A minibinder for the helices and strand loop of UPF0145 protein C814_00022

The surface that the binder covers on UPF0145 protein C814_00022 is largely nonpolar. A helix rich in isoleucine and leucine leads through a loop to a second helix bearing methionines, and nearby two strands are joined by another greasy loop. The binder is a 90-residue miniprotein that meets this surface with three helices.

Target sequence: MLLVTTETIAGKELELLGLVKGSTIQSKNIGRDITQGLKTLVGGELKSYTDMMNQARQIATNRMIEEAQALGADAIVGVRYTSSSILQGAAEVMAYGTAAKYQ

Starting binder sequence: SERLRNLAFYMGQIARAWPNPEIKRLAIEIVRRLQDYMRRHPDPESPEVKRLVRQLMKVLRKVIKAIDEDAPDEELIAALRDVLAVIKAN

Predicted starting complex, target first:
Amino acid sequence: MLLVTTETIAGKELELLGLVKGSTIQSKNIGRDITQGLKTLVGGELKSYTDMMNQARQIATNRMIEEAQALGADAIVGVRYTSSSILQGAAEVMAYGTAAKYQ
Amino acid sequence: SERLRNLAFYMGQIARAWPNPEIKRLAIEIVRRLQDYMRRHPDPESPEVKRLVRQLMKVLRKVIKAIDEDAPDEELIAALRDVLAVIKAN
Repeated sequence: MLLVTTETIAGKELELLGLVKGSTIQSKNIGRDITQGLKTLVGGELKSYTDMMNQARQIATNRMIEEAQALGADAIVGVRYTSSSILQGAAEVMAYGTAAKYQ
Repeated sequence: SERLRNLAFYMGQIARAWPNPEIKRLAIEIVRRLQDYMRRHPDPESPEVKRLVRQLMKVLRKVIKAIDEDAPDEELIAALRDVLAVIKAN
């Protein structure tokens, strides 16, 4: 699936299918996702904060793509990322954009 | 310490994921105290930091168990209170 931050794709006419989004908190099995992370931490595996944030962005991106695929999209335009924090520590990463189909 | 940063990240996720207000309050307080602790103890190799990390890794097993077993909220609350008590003692 093509992802772009622009509103258009050169050489493509787009049918806009609507808003799509993905978040690190949207998992139906969020408790298991959290305990898997805690088990890794207790087991001695360390991730830098940068690596955790990179992984969080990838999770959010993949969930946004799944939503776009369910709409039959070929691309997502206007892709943006945001994070919300508990105090100064990021706790949620969200990706959003407009799902689009090639004409 | 990367372990304390990792722990704060997962506590933030608990605060976002659980609707129970007491679980949210405890998880947020744990994040706040961990961040304050890390500011006051910038050397992750100090004996004090290593001791806190060892104590936290032990008590985290209670949090893991409560979530894995889909235990009543009271069990997770008790586990989070134990985490907070360890931080407060250091």

All structures and effects here are computed, by comparing predicted interfaces, and none is measured. Each design is made from, and compared with, the best one so far, called the parent sequence.

With Arg3Val/Arg61Ile, the predicted affinity of the binder for the target falls. In the parent, Arg3 of the first helix lies against target Leu41 and Leu46, while Arg61 of the third only grazes target Val42. Short, branched side chains may lack the reach of arginine, but the design has no reliable modelled pose in which to check this.

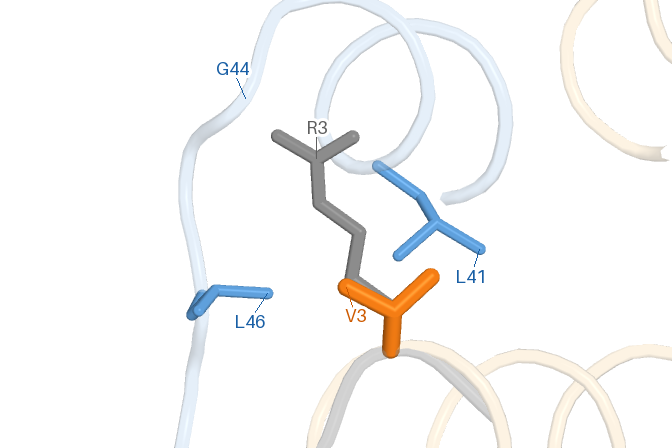
Arg3Val on the parent's pose near target Leu41, Gly44 and Leu46, with the old side chain gray, the new one orange and the target's residues blue. In every panel, a dashed line is a polar contact in that particular model; the description keeps to bonds found in a majority of the models.

Tyr10His leaves predicted affinity about level with that of the parent sequence. Histidine, in the middle of the first helix, rests on target Gly37 and Leu38 as tyrosine does. A glycine leaves a flat patch on a helix, and either ring seems able to cover it. The parent is kept.

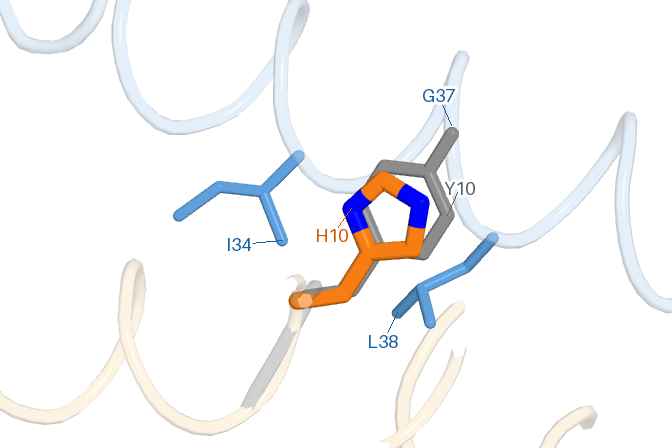
Tyr10His beside target Ile34, Gly37 and Leu38.

Under Tyr10Leu/Met57Trp, computed affinity goes down. The pair removes the ring over target Gly37 and puts a bulky indole where the third helix's flexible Met57 meets target Leu41 and Val42. Either could spoil the fit, and the model finds no dependable pose to show which.

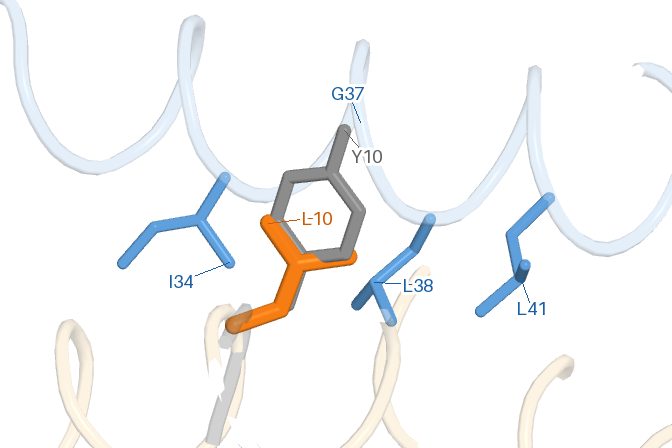
Tyr10Leu beside target Ile34, Gly37, Leu38 and Leu41.

In the presence of Glu2Lys/Phe9His, predicted binding is diminished. In the parent's first helix, Glu2 touches target Leu46 and Phe9 lies on target Met52. Reversing a charge or making a nonpolar ring more polar might each be costly, but the placement of this design is too uncertain to say.

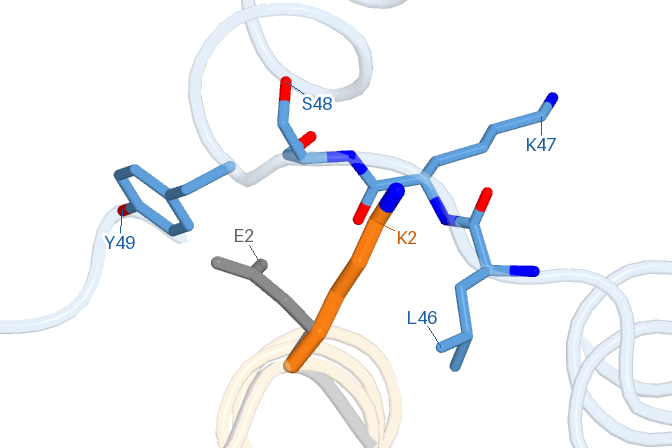
Glu2Lys on the parent's pose near target Leu46, Lys47, Ser48 and Tyr49.

The binder is next changed by Arg3Thr/Asn6Lys, with no net effect on modelled binding. Thr3 keeps target Leu41 but gives up Leu46. Lys6, like asparagine, touches target Leu41 and Met52 and hydrogen-bonds to the backbone of Lys47, and it also reaches Ser48. Small gains and losses may cancel, and the parent stays.

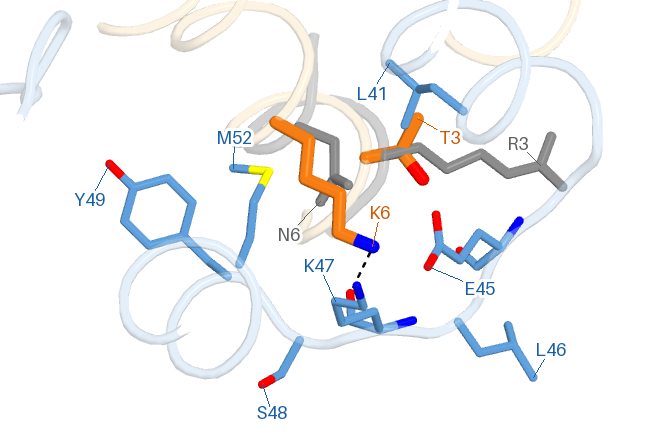
Asn6Lys and Arg3Thr with target Leu41, Met52 and the stretch from Glu45 to Tyr49.

With Tyr10Phe/Gly12Glu/Ile67Val, predicted affinity drops. The binder loses a hydroxyl at position 10 and a methyl group from Ile67, which sits on target Gly31 and Thr35. It also gains a charge at Gly12, close to the target's nonpolar Ile86 and Ala91. That glutamate is a plausible liability, though without a trustworthy pose no single replacement can be blamed.

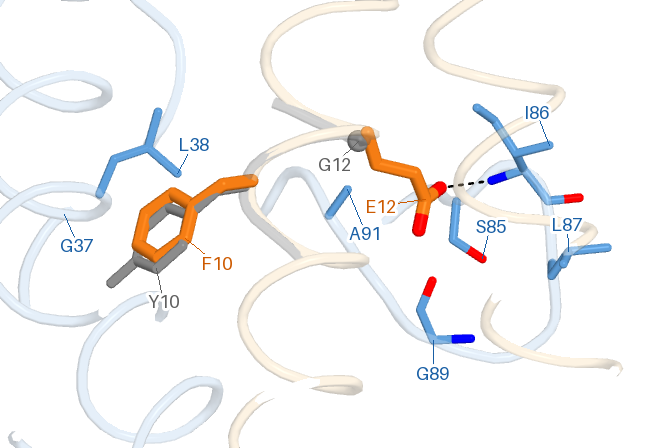
Tyr10Phe and Gly12Glu with target Gly37, Leu38, Ser85, Ile86, Leu87, Gly89 and Ala91.

Tyr10His/Gln13Met/Gln35Tyr improves predicted affinity over the parent sequence. His10 stays on target Gly37 and Leu38. Met13 keeps glutamine's contact with target Ile34 and adds Ile25, placing a nonpolar chain between two isoleucines. In the second helix, Tyr35 lies against target Gln88, where glutamine only brushed the strand loop. Since Tyr10His alone is neutral, the gain probably involves one or both of the others. All three are carried forward.

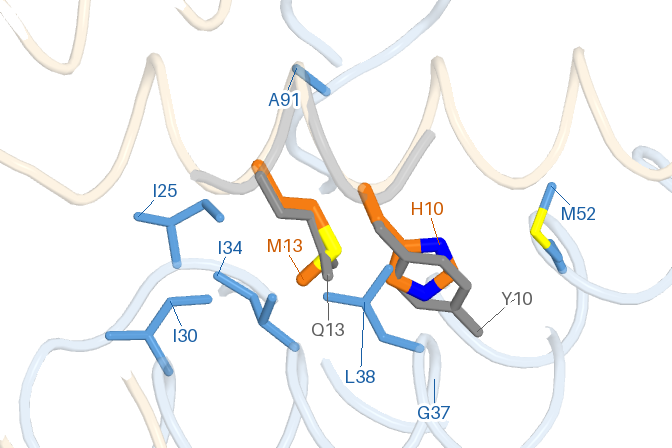
Gln13Met and Tyr10His with target Ile25, Ile30, Ile34, Gly37, Leu38, Met52 and Ala91.

Under Met57Leu, computed affinity holds steady. Leucine covers target Leu41 and Val42 as methionine does, suggesting that either medium-sized nonpolar chain serves. Elsewhere, binder Asn6 loses its hydrogen bond to the backbone of target Lys47, at no evident net cost. Met57 is retained.

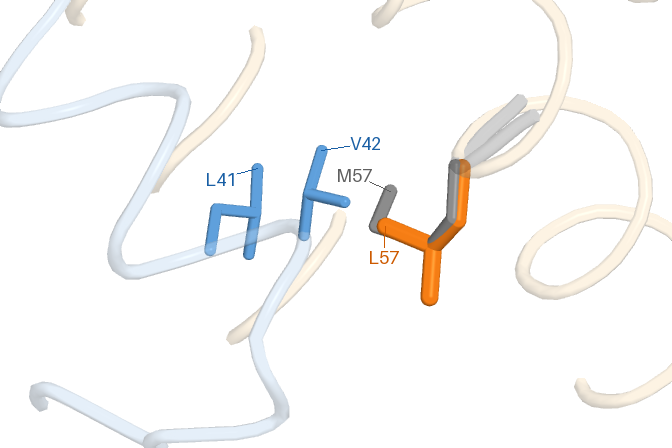
Met57Leu against target Leu41 and Val42.

In the presence of Asn6Ile, modelled binding appears enhanced. Asparagine touches target Leu41 and Met52 and bonds to the backbone of Lys47. Isoleucine gives up that bond but keeps both neighbors and settles against the whole stretch from Leu46 to Tyr49. Filling this mostly nonpolar recess seems worth more than the hydrogen bond, and Ile6 joins the parent sequence.

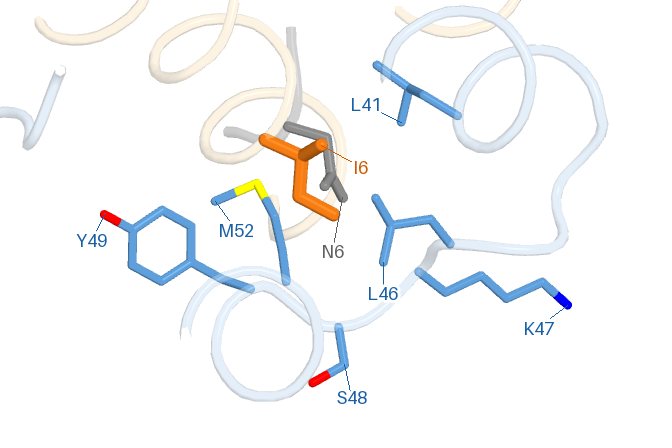
Asn6Ile among target Leu41, Leu46, Lys47, Ser48, Tyr49 and Met52.

The replacement Met13Arg brings a predicted impairment of binding. In this parent, methionine lies on target Thr24 and Ile34. Arginine touches target Ile25 and Ile34, hydrogen-bonds to the backbone of Thr24 and forms a salt bridge with Asp33. These new bonds may not repay the cost of drawing a charged group out of water and in beside isoleucines.

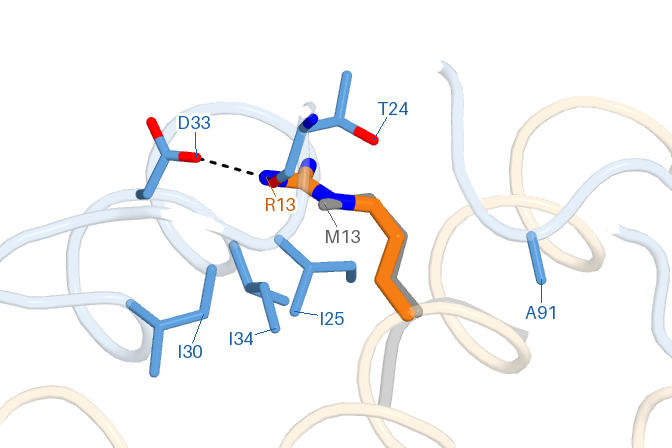
Met13Arg with target Thr24, Ile25, Ile30, Asp33, Ile34 and Ala91.

With Ile6Val, predicted affinity falls. Valine still meets target Leu41, Leu46, Tyr49 and Met52 but no longer reaches Lys47 or Ser48. The two side chains differ by one carbon, so the recess apparently rewards being filled, and nonpolar character alone is not enough.

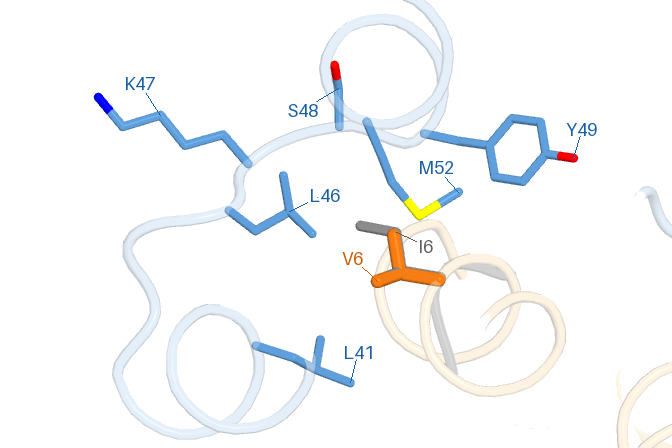
Ile6Val among target Leu41, Leu46, Lys47, Ser48, Tyr49 and Met52.

Glu2Asp/Arg16Lys raises predicted affinity above that of the parent. Asp2 keeps glutamate's hydrogen bond to the backbone of target Tyr49 and now nestles against Ser48 and Tyr49. Lys16, at the far end of the first helix, loses arginine's salt bridge to target Glu92 and its contact with Ile25. It keeps the bond to target Ser84 and lies along Ser84, Ile86, Ala91 and Glu92. Binder Ala15 and Ile28 also gain contacts with target Ile86 and Leu87, respectively. Shorter chains of the same charge may allow closer seating, though their shares cannot be separated. Both are carried forward.

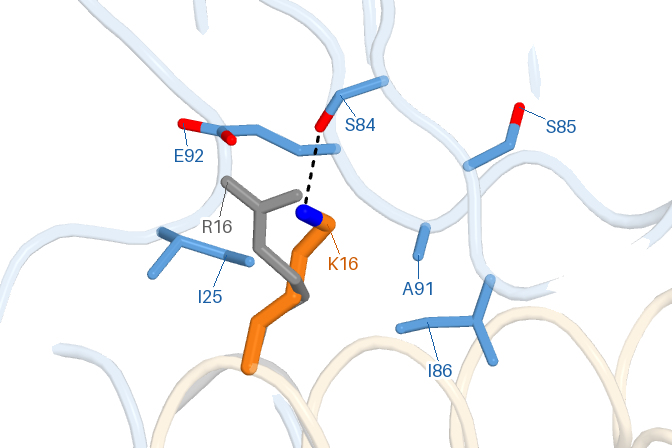
Arg16Lys with target Ile25, Ser84, Ser85, Ile86, Ala91 and Glu92.

Under Val31Asp/Ile64Thr/Ile67Thr, computed affinity goes down sharply. In the second helix, Asp31 loses valine's contact with target Ile86 and leaves a charge beside Leu87. In the third, Thr64 loses target Thr35, while Thr67 leaves Gly31, touches Ile34 and hydrogen-bonds to Thr35. Binder Lys16 also parts from target Ser84. Making three nonpolar contacts polar at once probably costs far more than the new bonds return.

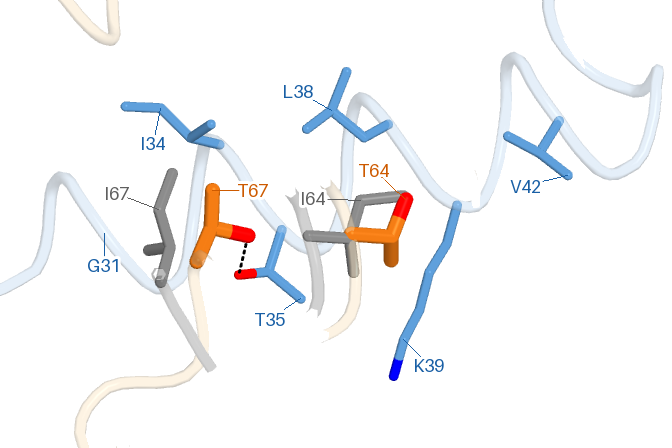
Ile64Thr and Ile67Thr along target Gly31, Ile34, Thr35, Leu38, Lys39 and Val42.

In the presence of Arg5Asn/Tyr35Trp, predicted binding is greatly diminished. Asn5, in the first helix, still touches target Tyr49, and Trp35 lies on target Gln88 and Gly89 just as tyrosine does. Binder Arg39 even gains a hydrogen bond to target Gln88. The contacts do not account for this loss.

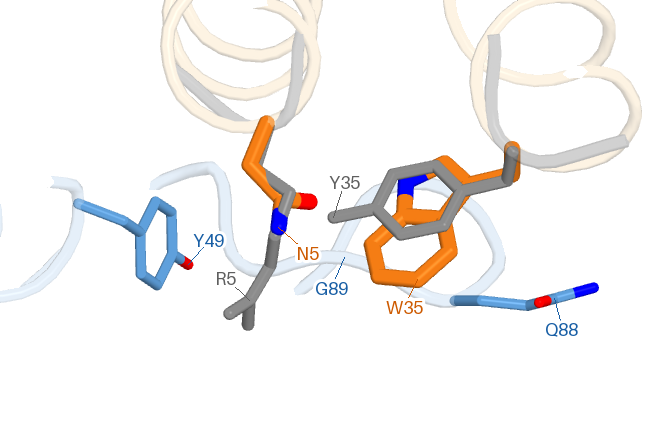
Tyr35Trp and Arg5Asn with target Tyr49, Gln88 and Gly89.

Changing the binder by His10Trp leads to a large impairment of modelled binding. Tryptophan keeps histidine's contacts with target Gly37 and Leu38 and spreads onto Asp33 and Ile34. Farther along, however, binder Ala15 loses target Ile86, and Lys16 no longer lies against target Ser84. A site that accepts tyrosine or histidine may be too tight for a double ring, which could shift the first helix.

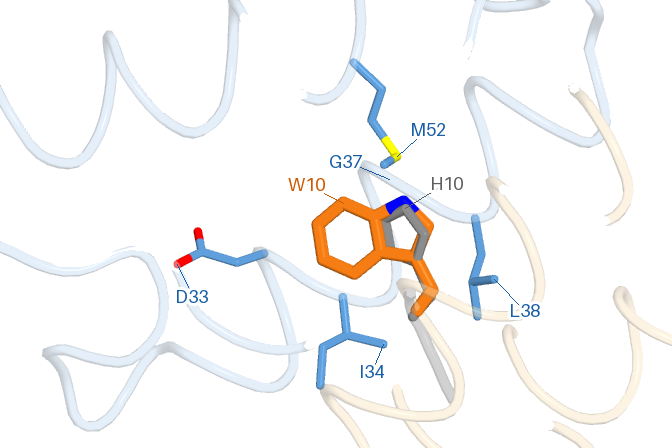
His10Trp with target Asp33, Ile34, Gly37, Leu38 and Met52.

With Leu7Met/Phe9Ser/Asp68Glu, predicted affinity declines. Binder position 7 hardly meets the target with either side chain. Phe9 spans target Met52, Met53, Ala90 and Ala91, whereas serine keeps only Met52 and adds a hydrogen bond to the backbone of Ala90. In the third helix, Glu68 preserves the salt bridge to target Lys39 but loses aspartate's hydrogen bond to Thr35. Uncovering the patch beneath the ring is a likely cause, although it is not tested alone.

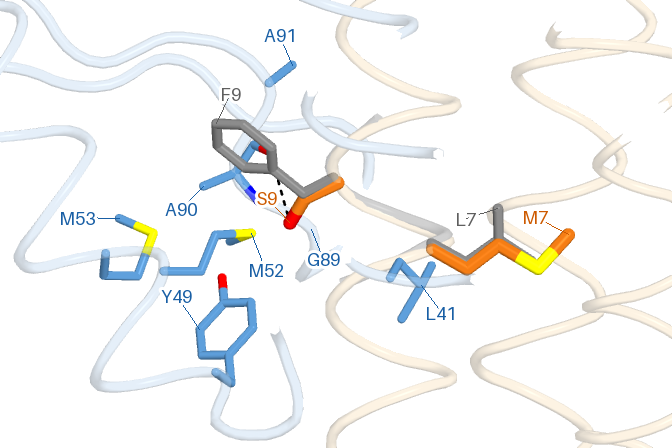
Phe9Ser and Leu7Met with target Leu41, Tyr49, Met52, Met53, Gly89, Ala90 and Ala91.

Arg5Gln/Met13Leu/Arg32His leaves predicted affinity far below that of the parent sequence. Gln5 stays on target Tyr49. Leu13 keeps target Ile25 and Ile34 but loses methionine's contact with Thr24, and His32, in the second helix, loses arginine's hold on target Leu87. Reduced reach may be the common theme. Both designs that replace Arg5 fare much worse, but each carries other replacements too.

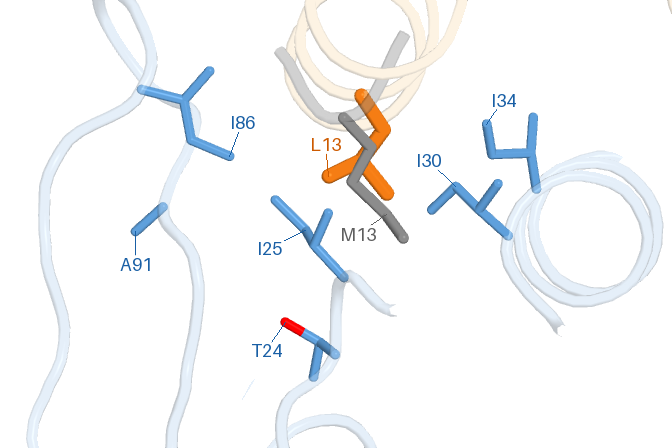
Met13Leu with target Thr24, Ile25, Ile30, Ile34, Ile86 and Ala91.

Under Leu60Asn, computed affinity is essentially unchanged. Leucine in the third helix rests on target Val42, while asparagine only skims Val42 and Leu38. Binder Arg61 and Ile64 pick up contact with target Val42, which may compensate. The parent is kept.

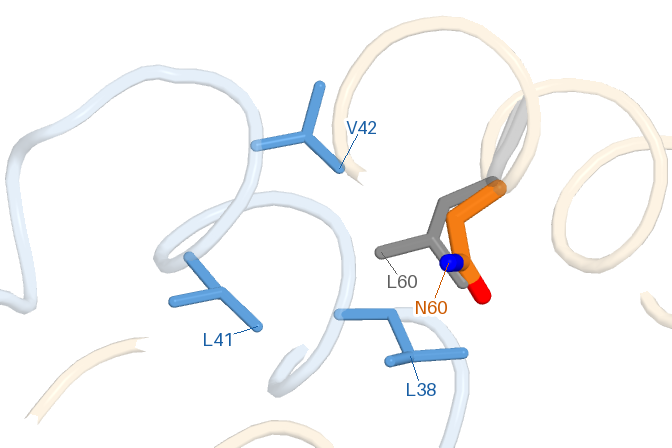
Leu60Asn near target Leu38, Leu41 and Val42.

The best design overall carries Glu2Asp/Asn6Ile/Tyr10His/Gln13Met/Arg16Lys/Gln35Tyr. It is predicted to bind far better than the starting binder, and its interface is modelled with confidence.

Final binder sequence: SDRLRILAFHMGMIAKAWPNPEIKRLAIEIVRRLYDYMRRHPDPESPEVKRLVRQLMKVLRKVIKAIDEDAPDEELIAALRDVLAVIKAN

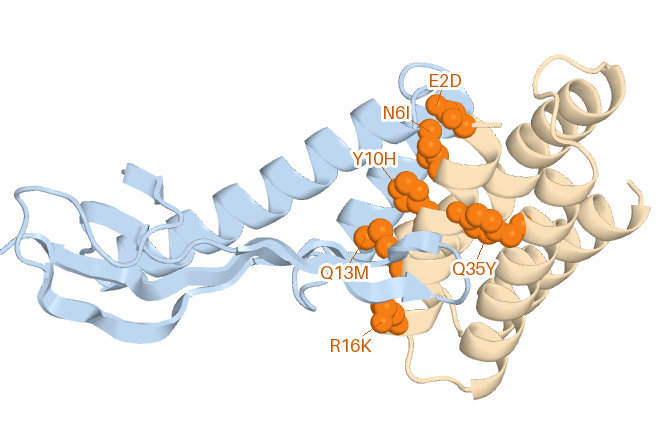
The final complex, with the target pale blue, the binder pale orange and the side chains that differ from the start as orange spheres.

The predictions favor a binder whose first helix covers the target's nonpolar patches with closely fitted side chains. The clearest preferences are isoleucine at binder position 6, in the recess between target Leu41 and Met52, a single ring such as histidine or tyrosine at 10, over target Gly37, and methionine at 13, by target Ile25 and Ile34. Evidence from combined replacements supports phenylalanine at 9 on the target's methionines, aspartate at 2 by target Tyr49, lysine at 16 by target Ser84, and tyrosine at 35 on target Gln88.

The other helices appear best served by nonpolar Val31, Ile64 and Ile67, with Arg32 reaching target Leu87 and Asp68 pairing with target Lys39. Binder position 57 accepts methionine or leucine, and 60 tolerates asparagine. The predictions disfavor valine at 6, tryptophan at 10 and arginine at 13, and they counsel caution in replacing Arg5. On this surface, added hydrogen bonds and salt bridges are not expected to make up for a poorer nonpolar fit.